The target is a ubiquitin-like domain-containing protein from Chlamydomonadales.

Target sequence: MDEGESINVRFRHAAGDLGPFAFSEASSVQVLKDKVFAEWPKDGLWSKEPPSQPADVRLIISGKFLDSAKQLKEYKRDMGEVKPDTVVTMLVHIRPQPAPTKQQGTQTPQKQEQKGCGCIIC

Starting nanobody, numbered sequentially along the chain: QVQLQESGGGLVQAGGSLRLSCAVSGIYSSDFIYYWYRQAPGKQRELVAIIIAAGETDYADSAKGRFTISRDNTKNTVYLQMDNLKPEDTAVYYCNAVYKLEFYWGQGTQVTVSS

A model of the two together, with the target as the first chain:
Amino acid sequence: MDEGESINVRFRHAAGDLGPFAFSEASSVQVLKDKVFAEWPKDGLWSKEPPSQPADVRLIISGKFLDSAKQLKEYKRDMGEVKPDTVVTMLVHIRPQPAPTKQQGTQTPQKQEQKGCGCIIC
Amino acid sequence: QVQLQESGGGLVQAGGSLRLSCAVSGIYSSDFIYYWYRQAPGKQRELVAIIIAAGETDYADSAKGRFTISRDNTKNTVYLQMDNLKPEDTAVYYCNAVYKLEFYWGQGTQVTVSS
Repeated sequence: MDEGESINVRFRHAAGDLGPFAFSEASSVQVLKDKVFAEWPKDGLWSKEPPSQPADVRLIISGKFLDSAKQLKEYKRDMGEVKPDTVVTMLVHIRPQPAPTKQQGTQTPQKQEQKGCGCIIC
Repeated sequence: QVQLQESGGGLVQAGGSLRLSCAVSGIYSSDFIYYWYRQAPGKQRELVAIIIAAGETDYADSAKGRFTISRDNTKNTVYLQMDNLKPEDTAVYYCNAVYKLEFYWGQGTQVTVSS
């Protein structure tokens, strides 16, 4: 008994693959981006290009970026033949981070002596 | 066997321009996705630009307004036009191409920007 249309999606990055995960075909692309962000591994090659927020995740299928507001079903023509056991692979591009805004508002200049020899690592 | 060959690097004065090229052999297709990365001495590799098969691009903040990624599918080649170069742009620049979900890397080309 089908409970609704779902699509299995694998997310591929140079660091490796995430998933596959199941999504409703009515899911917005934003839901997919949120999942990629939440599941982003924190070690190895994954730590070299992490997203800072879900908006940094951009998904690519058939050579084009997906629009976050659109539903997965709007991209079915780009997925090829999708059967219940098909895994659709999307590429993941992580938007490069904006430069940090400079902080103002240090209350009082403080001479900070050496704290931590820098030799103890967690 | 797919091979990526970068060229166009070299020594340039600050404010100058260079155009990097990356020619792909072994597979001939308009469906490649191309990336330019760079790695400065003692730093992590960083993404500079991407161009997807549909022609959309994205850039690192450090490159926006100065660098332009482009592709010529008839030559199976991606380019990086680098204008208004600065000493902090000094790095080895690598092209990366993706075809049918496989990643291919070039050997890199050195760009050195002197003051």

All structures and outcomes here are computed, and none has been confirmed by experiment.

The nanobody mutant Ile50→Thr/Ile52→Met ranks far worse than the starting design, which remains the baseline. In CDR2, Ile50 rests against target His93, while Ile52 covers target Ile60, Gly63, Lys64 and Phe65. The mutant cannot be placed reliably, and either replacement could be responsible.

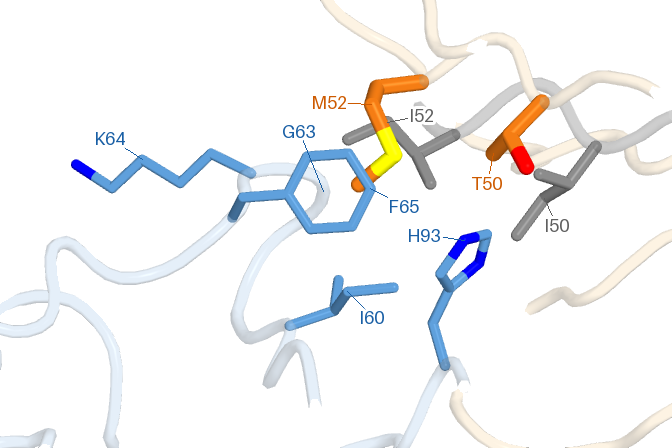
Ile50→Thr/Ile52→Met near target Ile60, Phe65 and His93, with old side chains gray, new ones orange and target residues blue. Dashes in these pictures mark polar contacts in a single prediction; a bond that most other predictions lack is treated as absent in the text.

Tyr35→Ile/Asp58→Thr is predicted to be very harmful. Tyr35 in CDR1 only grazes target His93, but Asp58 in CDR2 hydrogen-bonds to it. No dependable complex emerges, possibly because the shorter, neutral threonine cannot stand in for the carboxylate.

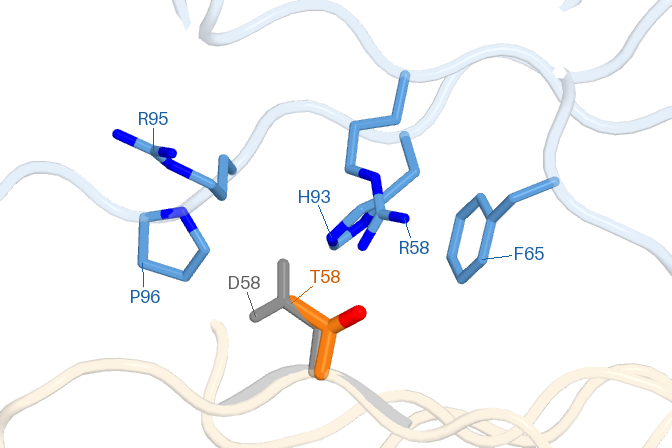
Asp58→Thr overlaid on the baseline pose, near target His93, Arg95 and Pro96.

With Tyr35→Asp/Asp58→Pro/Tyr59→Gly, predicted affinity is much lower. The binder gives up the Asp58 side chain and Tyr59's light touch on target Pro96, and its placement becomes uncertain. Adjacent proline and glycine could also disturb the nanobody's own strand.

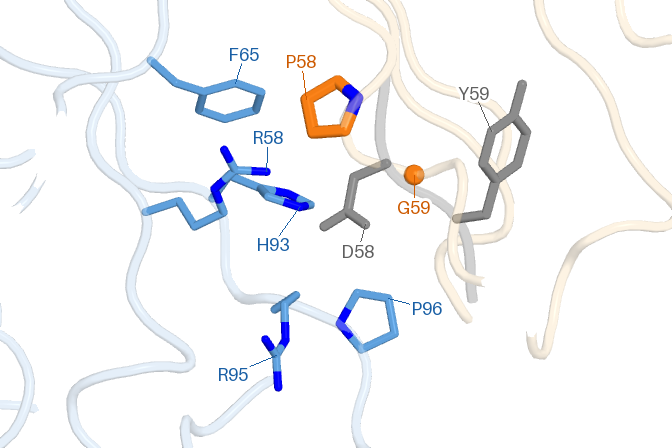
Asp58→Pro/Tyr59→Gly overlaid on the baseline pose, near target His93 and Pro96.

Asp58→Lys/Tyr59→His/Leu101→Gly ranks far worse. Lysine reverses the charge facing target His93, and glycine removes a CDR3 side chain that lies against target Arg12, Thr89 and Leu91. With both regions altered and no trustworthy pose, the causes cannot be separated.

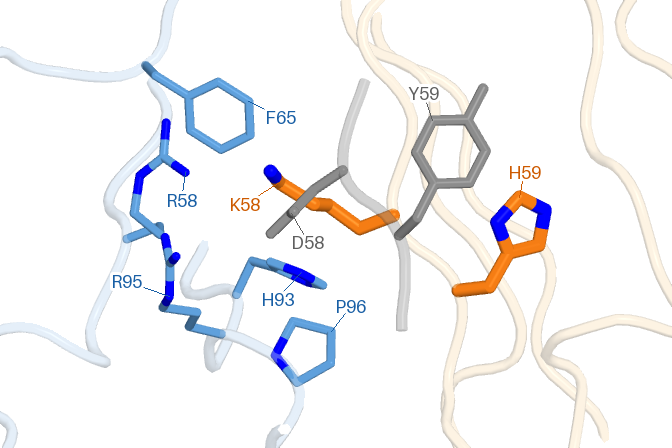
Asp58→Lys/Tyr59→His near target Arg58, His93 and Arg95.

Ile33→Val/Val98→His is predicted to bind worse. Val33 in CDR1 meets target Leu91 more fully than isoleucine does, and His98 in CDR3 keeps valine's contact with that leucine, but binder Leu101 loses its own. A polar imidazole may be a poor partner for this hydrophobic spot.

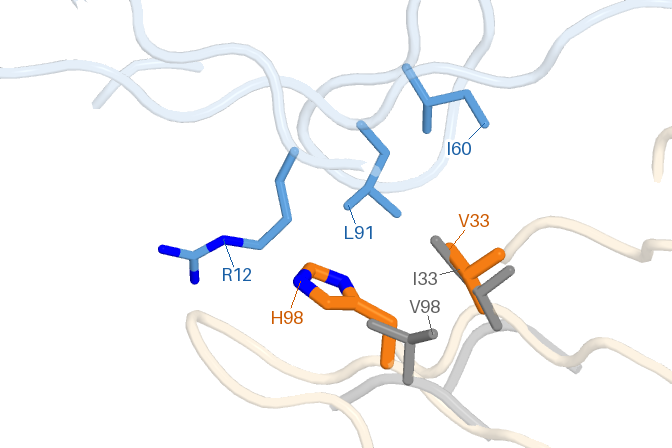
Ile33→Val/Val98→His near target Arg12, Ile60 and Leu91.

For Glu56→Ser/Asp58→Met/Phe103→Gln, predicted affinity is far lower. In the baseline, Glu56 leans on target Phe65, Asp58 bonds to target His93, and Phe103 spans target Arg12, His13, Ala14 and Leu91. Changing all of them leaves no credible pose, perhaps because too many supports go at once.

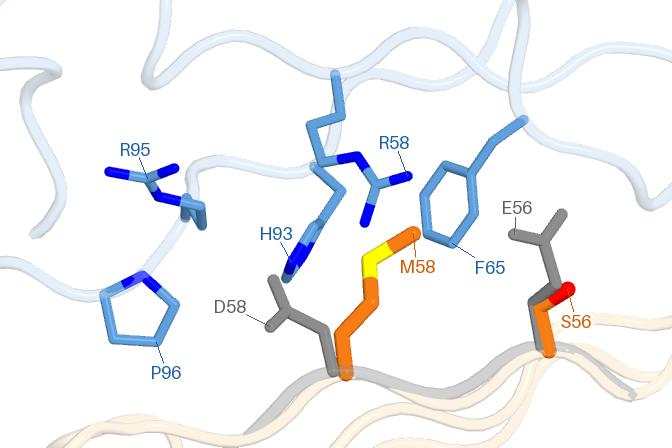
Glu56→Ser/Asp58→Met overlaid on the baseline pose, near target Phe65 and His93.

Val98→Phe ranks better and becomes the baseline. Valine reaches only target Leu91, whereas the larger ring also lies against target Arg12, plausibly suiting both the leucine and the arginine's long side chain. The pose adjusts: binder Ile33 gains Leu91, Leu101 loses side-chain contact with Arg12 and Leu91, and Phe103 leaves Arg12.

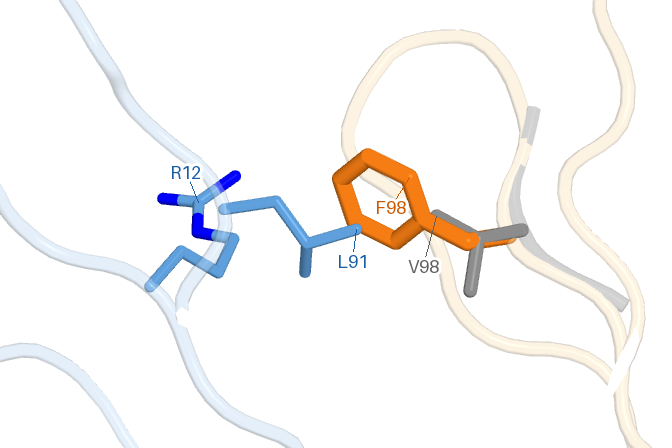
Val98→Phe near target Arg12 and Leu91, with the old binder overlaid on the new pose.

Ile50→Val is predicted to bind much worse. Valine still touches target His93, but the pose shifts. Since only a methyl group is removed, the exact fit of isoleucine seems to matter for seating the binder.

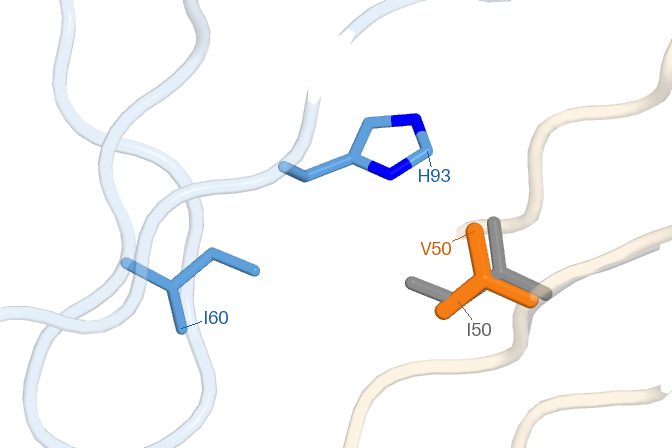
Ile50→Val near target Ile60 and His93.

Tyr35→Trp/Ala54→Asp is predicted to be helpful and is carried forward. In a shifted pose, the broader indole sits against target Leu91, which tyrosine only brushes. Asp54 keeps alanine's main-chain hydrogen bond to target Gly63 and brings a negative charge near target Lys64. Either replacement could supply the gain.

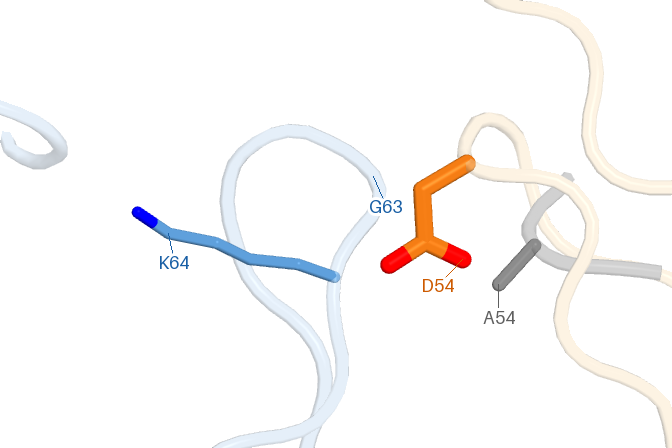
Ala54→Asp near target Gly63 and Lys64.

With Asp31→Phe/Ile33→Val/Ile52→Thr, predicted affinity is higher, and this mutant becomes the baseline. Phe31 skims target Ser62 and Gly63, where aspartate has no steady contact. Val33 adds target Ile60 and Gly63 to Leu91, while Thr52 keeps target Phe65 but releases Gly63 and Lys64. The binder moves, and Asp54 rests on Lys64 without its bond to Gly63. Smaller side chains may let CDR1 settle closer, though no replacement is isolated.

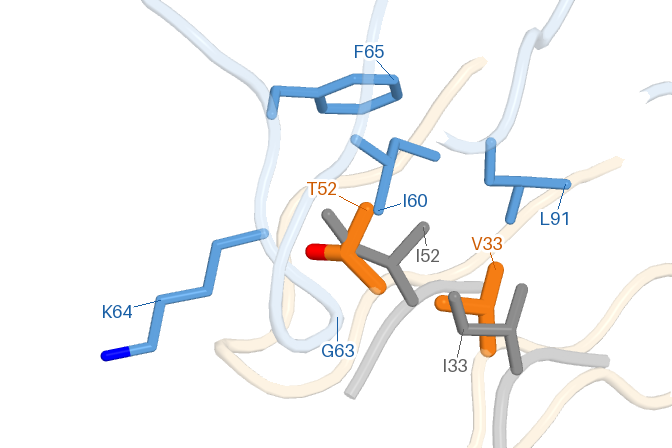
Ile33→Val/Ile52→Thr near target Ile60, Gly63, Phe65 and Leu91.

Ile50→Gln/Tyr59→Val ranks far worse. A flexible, polar side chain replaces the isoleucine against target His93, the tyrosine near target Pro96 goes too, and the model finds no reliable arrangement. This fits a strict requirement at binder position 50, although Val59 may contribute.

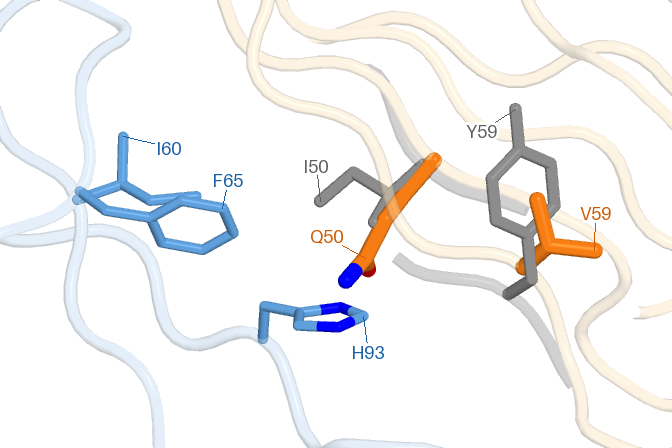
Ile50→Gln/Tyr59→Val overlaid on the baseline pose, near target Ile60, Phe65 and His93.

Asp54→Tyr/Asp58→Asn/Phe98→Trp is predicted to be strongly harmful. Tyr54 stays against target Lys64, and Trp98 against target Arg12 and Leu91, but Asn58 loses the hydrogen bond and only brushes target His93, Arg95 and Pro96. Binder Trp35 also leaves Leu91. These losses may outweigh new contacts from binder Leu47 to His93 and binder Trp105 to target Ala14.

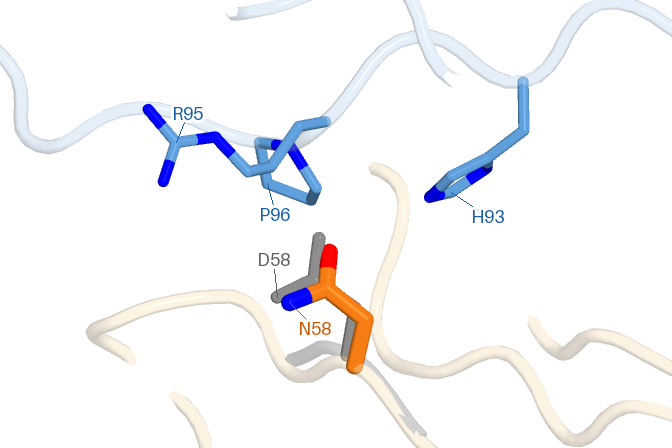
Asp58→Asn near target His93, Arg95 and Pro96.

Val33→Ile/Trp35→Tyr/Asp54→Ala, which restores starting residues, is predicted to bind worse. As the pose shifts, Ile33 keeps only target Leu91, Tyr35 hardly reaches it, and binder Phe103 leaves target Arg12. Ala54 trades contact with target Lys64 for the main-chain bond to Gly63. Binder Tyr37 gains target Glu49 and binder Glu56 bonds to the backbone of target Phe65, apparently without offsetting the reduced hydrophobic contact.

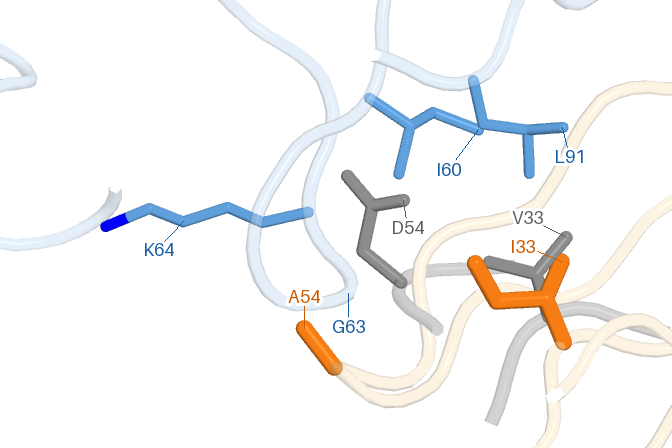
Val33→Ile/Asp54→Ala near target Ile60, Gly63, Lys64 and Leu91.

Ser30→Gly/Ala53→Asn is predicted to be harmless, ranking about level with the baseline, which stays. Binder position 30 has no steady contact either way, and Asn53 keeps alanine's close fit and main-chain bond to target Gly63. Binder Phe31 moves more firmly onto target Ser62, to no evident benefit.

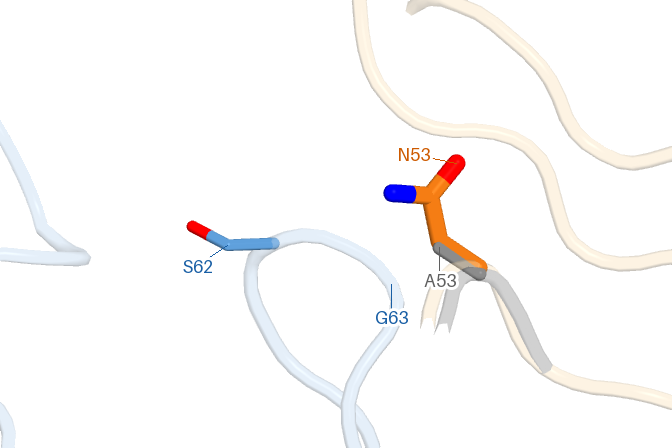
Ala53→Asn near target Ser62 and Gly63.

Trp35→Tyr/Asp54→Ala ranks far worse. Contact with target Leu91 thins at position 35, and Ala54 leaves target Lys64. Binder Val33 loses target Ile60 and Gly63, and binder Phe103 loses target Arg12, despite bonds gained from Ala54 and Glu56 to the target backbone. The drop is larger than with Ile33 present, suggesting that Val33 depends on Trp35, Asp54 or both.

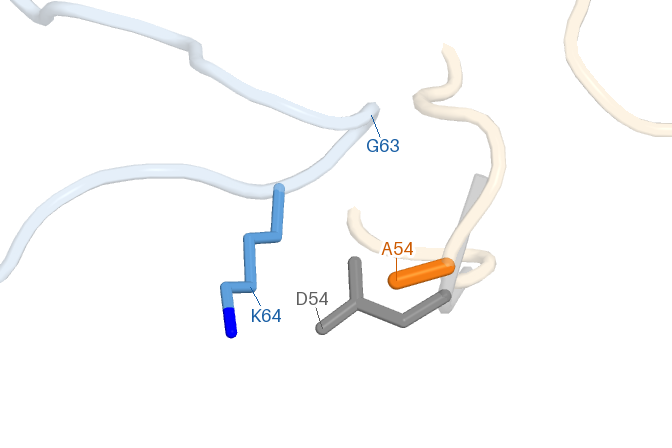
Asp54→Ala near target Gly63 and Lys64.

Predicted affinity is lower for Phe31→Tyr/Val33→Ile/Leu101→Tyr. Tyr31 remains marginal at target Ser62 and Gly63, and Tyr101 preserves leucine's backbone bond to target Arg12 and contact with Thr89. Ile33 keeps target Ile60 and Gly63 but misses Leu91, a possible cause among otherwise similar contacts.

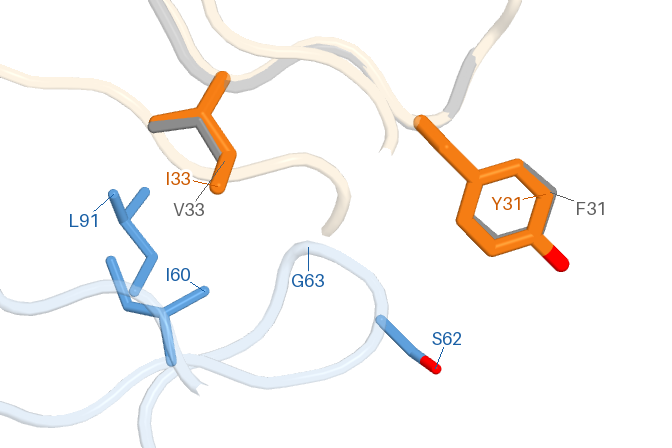
Phe31→Tyr/Val33→Ile near target Ile60, Ser62, Gly63 and Leu91.

Ala53→Asn alone is predicted to bind worse. Asparagine keeps the contacts with target Gly63 and adds a hydrogen bond to the backbone of target Ser62. However, target His93 now bonds to binder Trp35 instead of Asp58, which may be a poor exchange. The contacts do not explain why the same replacement is tolerated alongside Gly30.

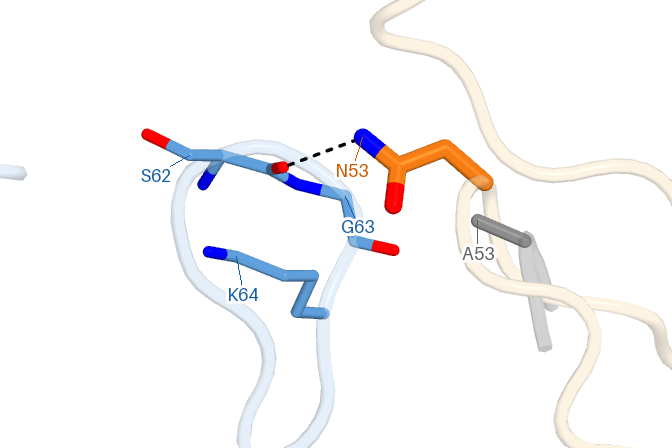
Ala53→Asn near target Ser62, Gly63 and Lys64.

The best design carries Asp31→Phe/Ile33→Val/Tyr35→Trp/Ile52→Thr/Ala54→Asp/Val98→Phe. It ranks far better than the start and has a confidently predicted interface.

Final sequence: QVQLQESGGGLVQAGGSLRLSCAVSGIYSSFFVYWWYRQAPGKQRELVAIITADGETDYADSAKGRFTISRDNTKNTVYLQMDNLKPEDTAVYYCNAFYKLEFYWGQGTQVTVSS

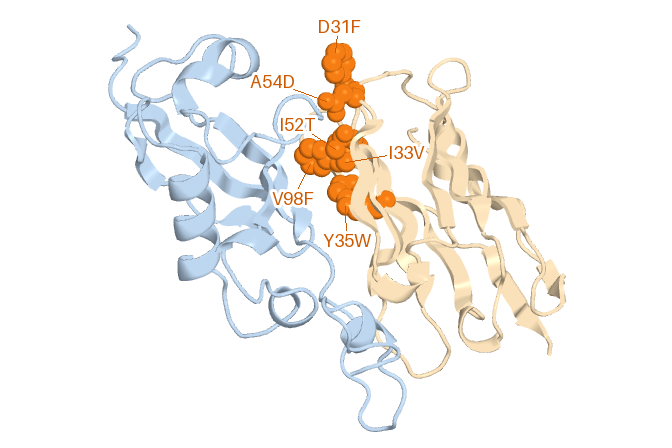
The final complex, with the target pale blue, the binder pale orange and side chains that differ from the start as orange spheres.

Against this target, the predictions favor hydrophobic cover around Leu91. Binder Phe98, the only gain shown in isolation, bridges that residue and target Arg12, supported by Val33, Trp35 and Phe103, while Leu101 bonds to Arg12 through its backbone. At target His93, they favor binder Ile50 and a hydrogen bond from Asp58. Along target Gly63 to Phe65, they favor a small Ala53 with its main-chain bond, and accommodate Thr52, Asp54 and Glu56.

The predictions argue against shortening Ile50, reverting Trp35 and Asp54 together, or adding polar bonds at the expense of existing contacts. Replacing Asp58 also looks risky: every such mutant ranks far worse, although each carries other replacements too.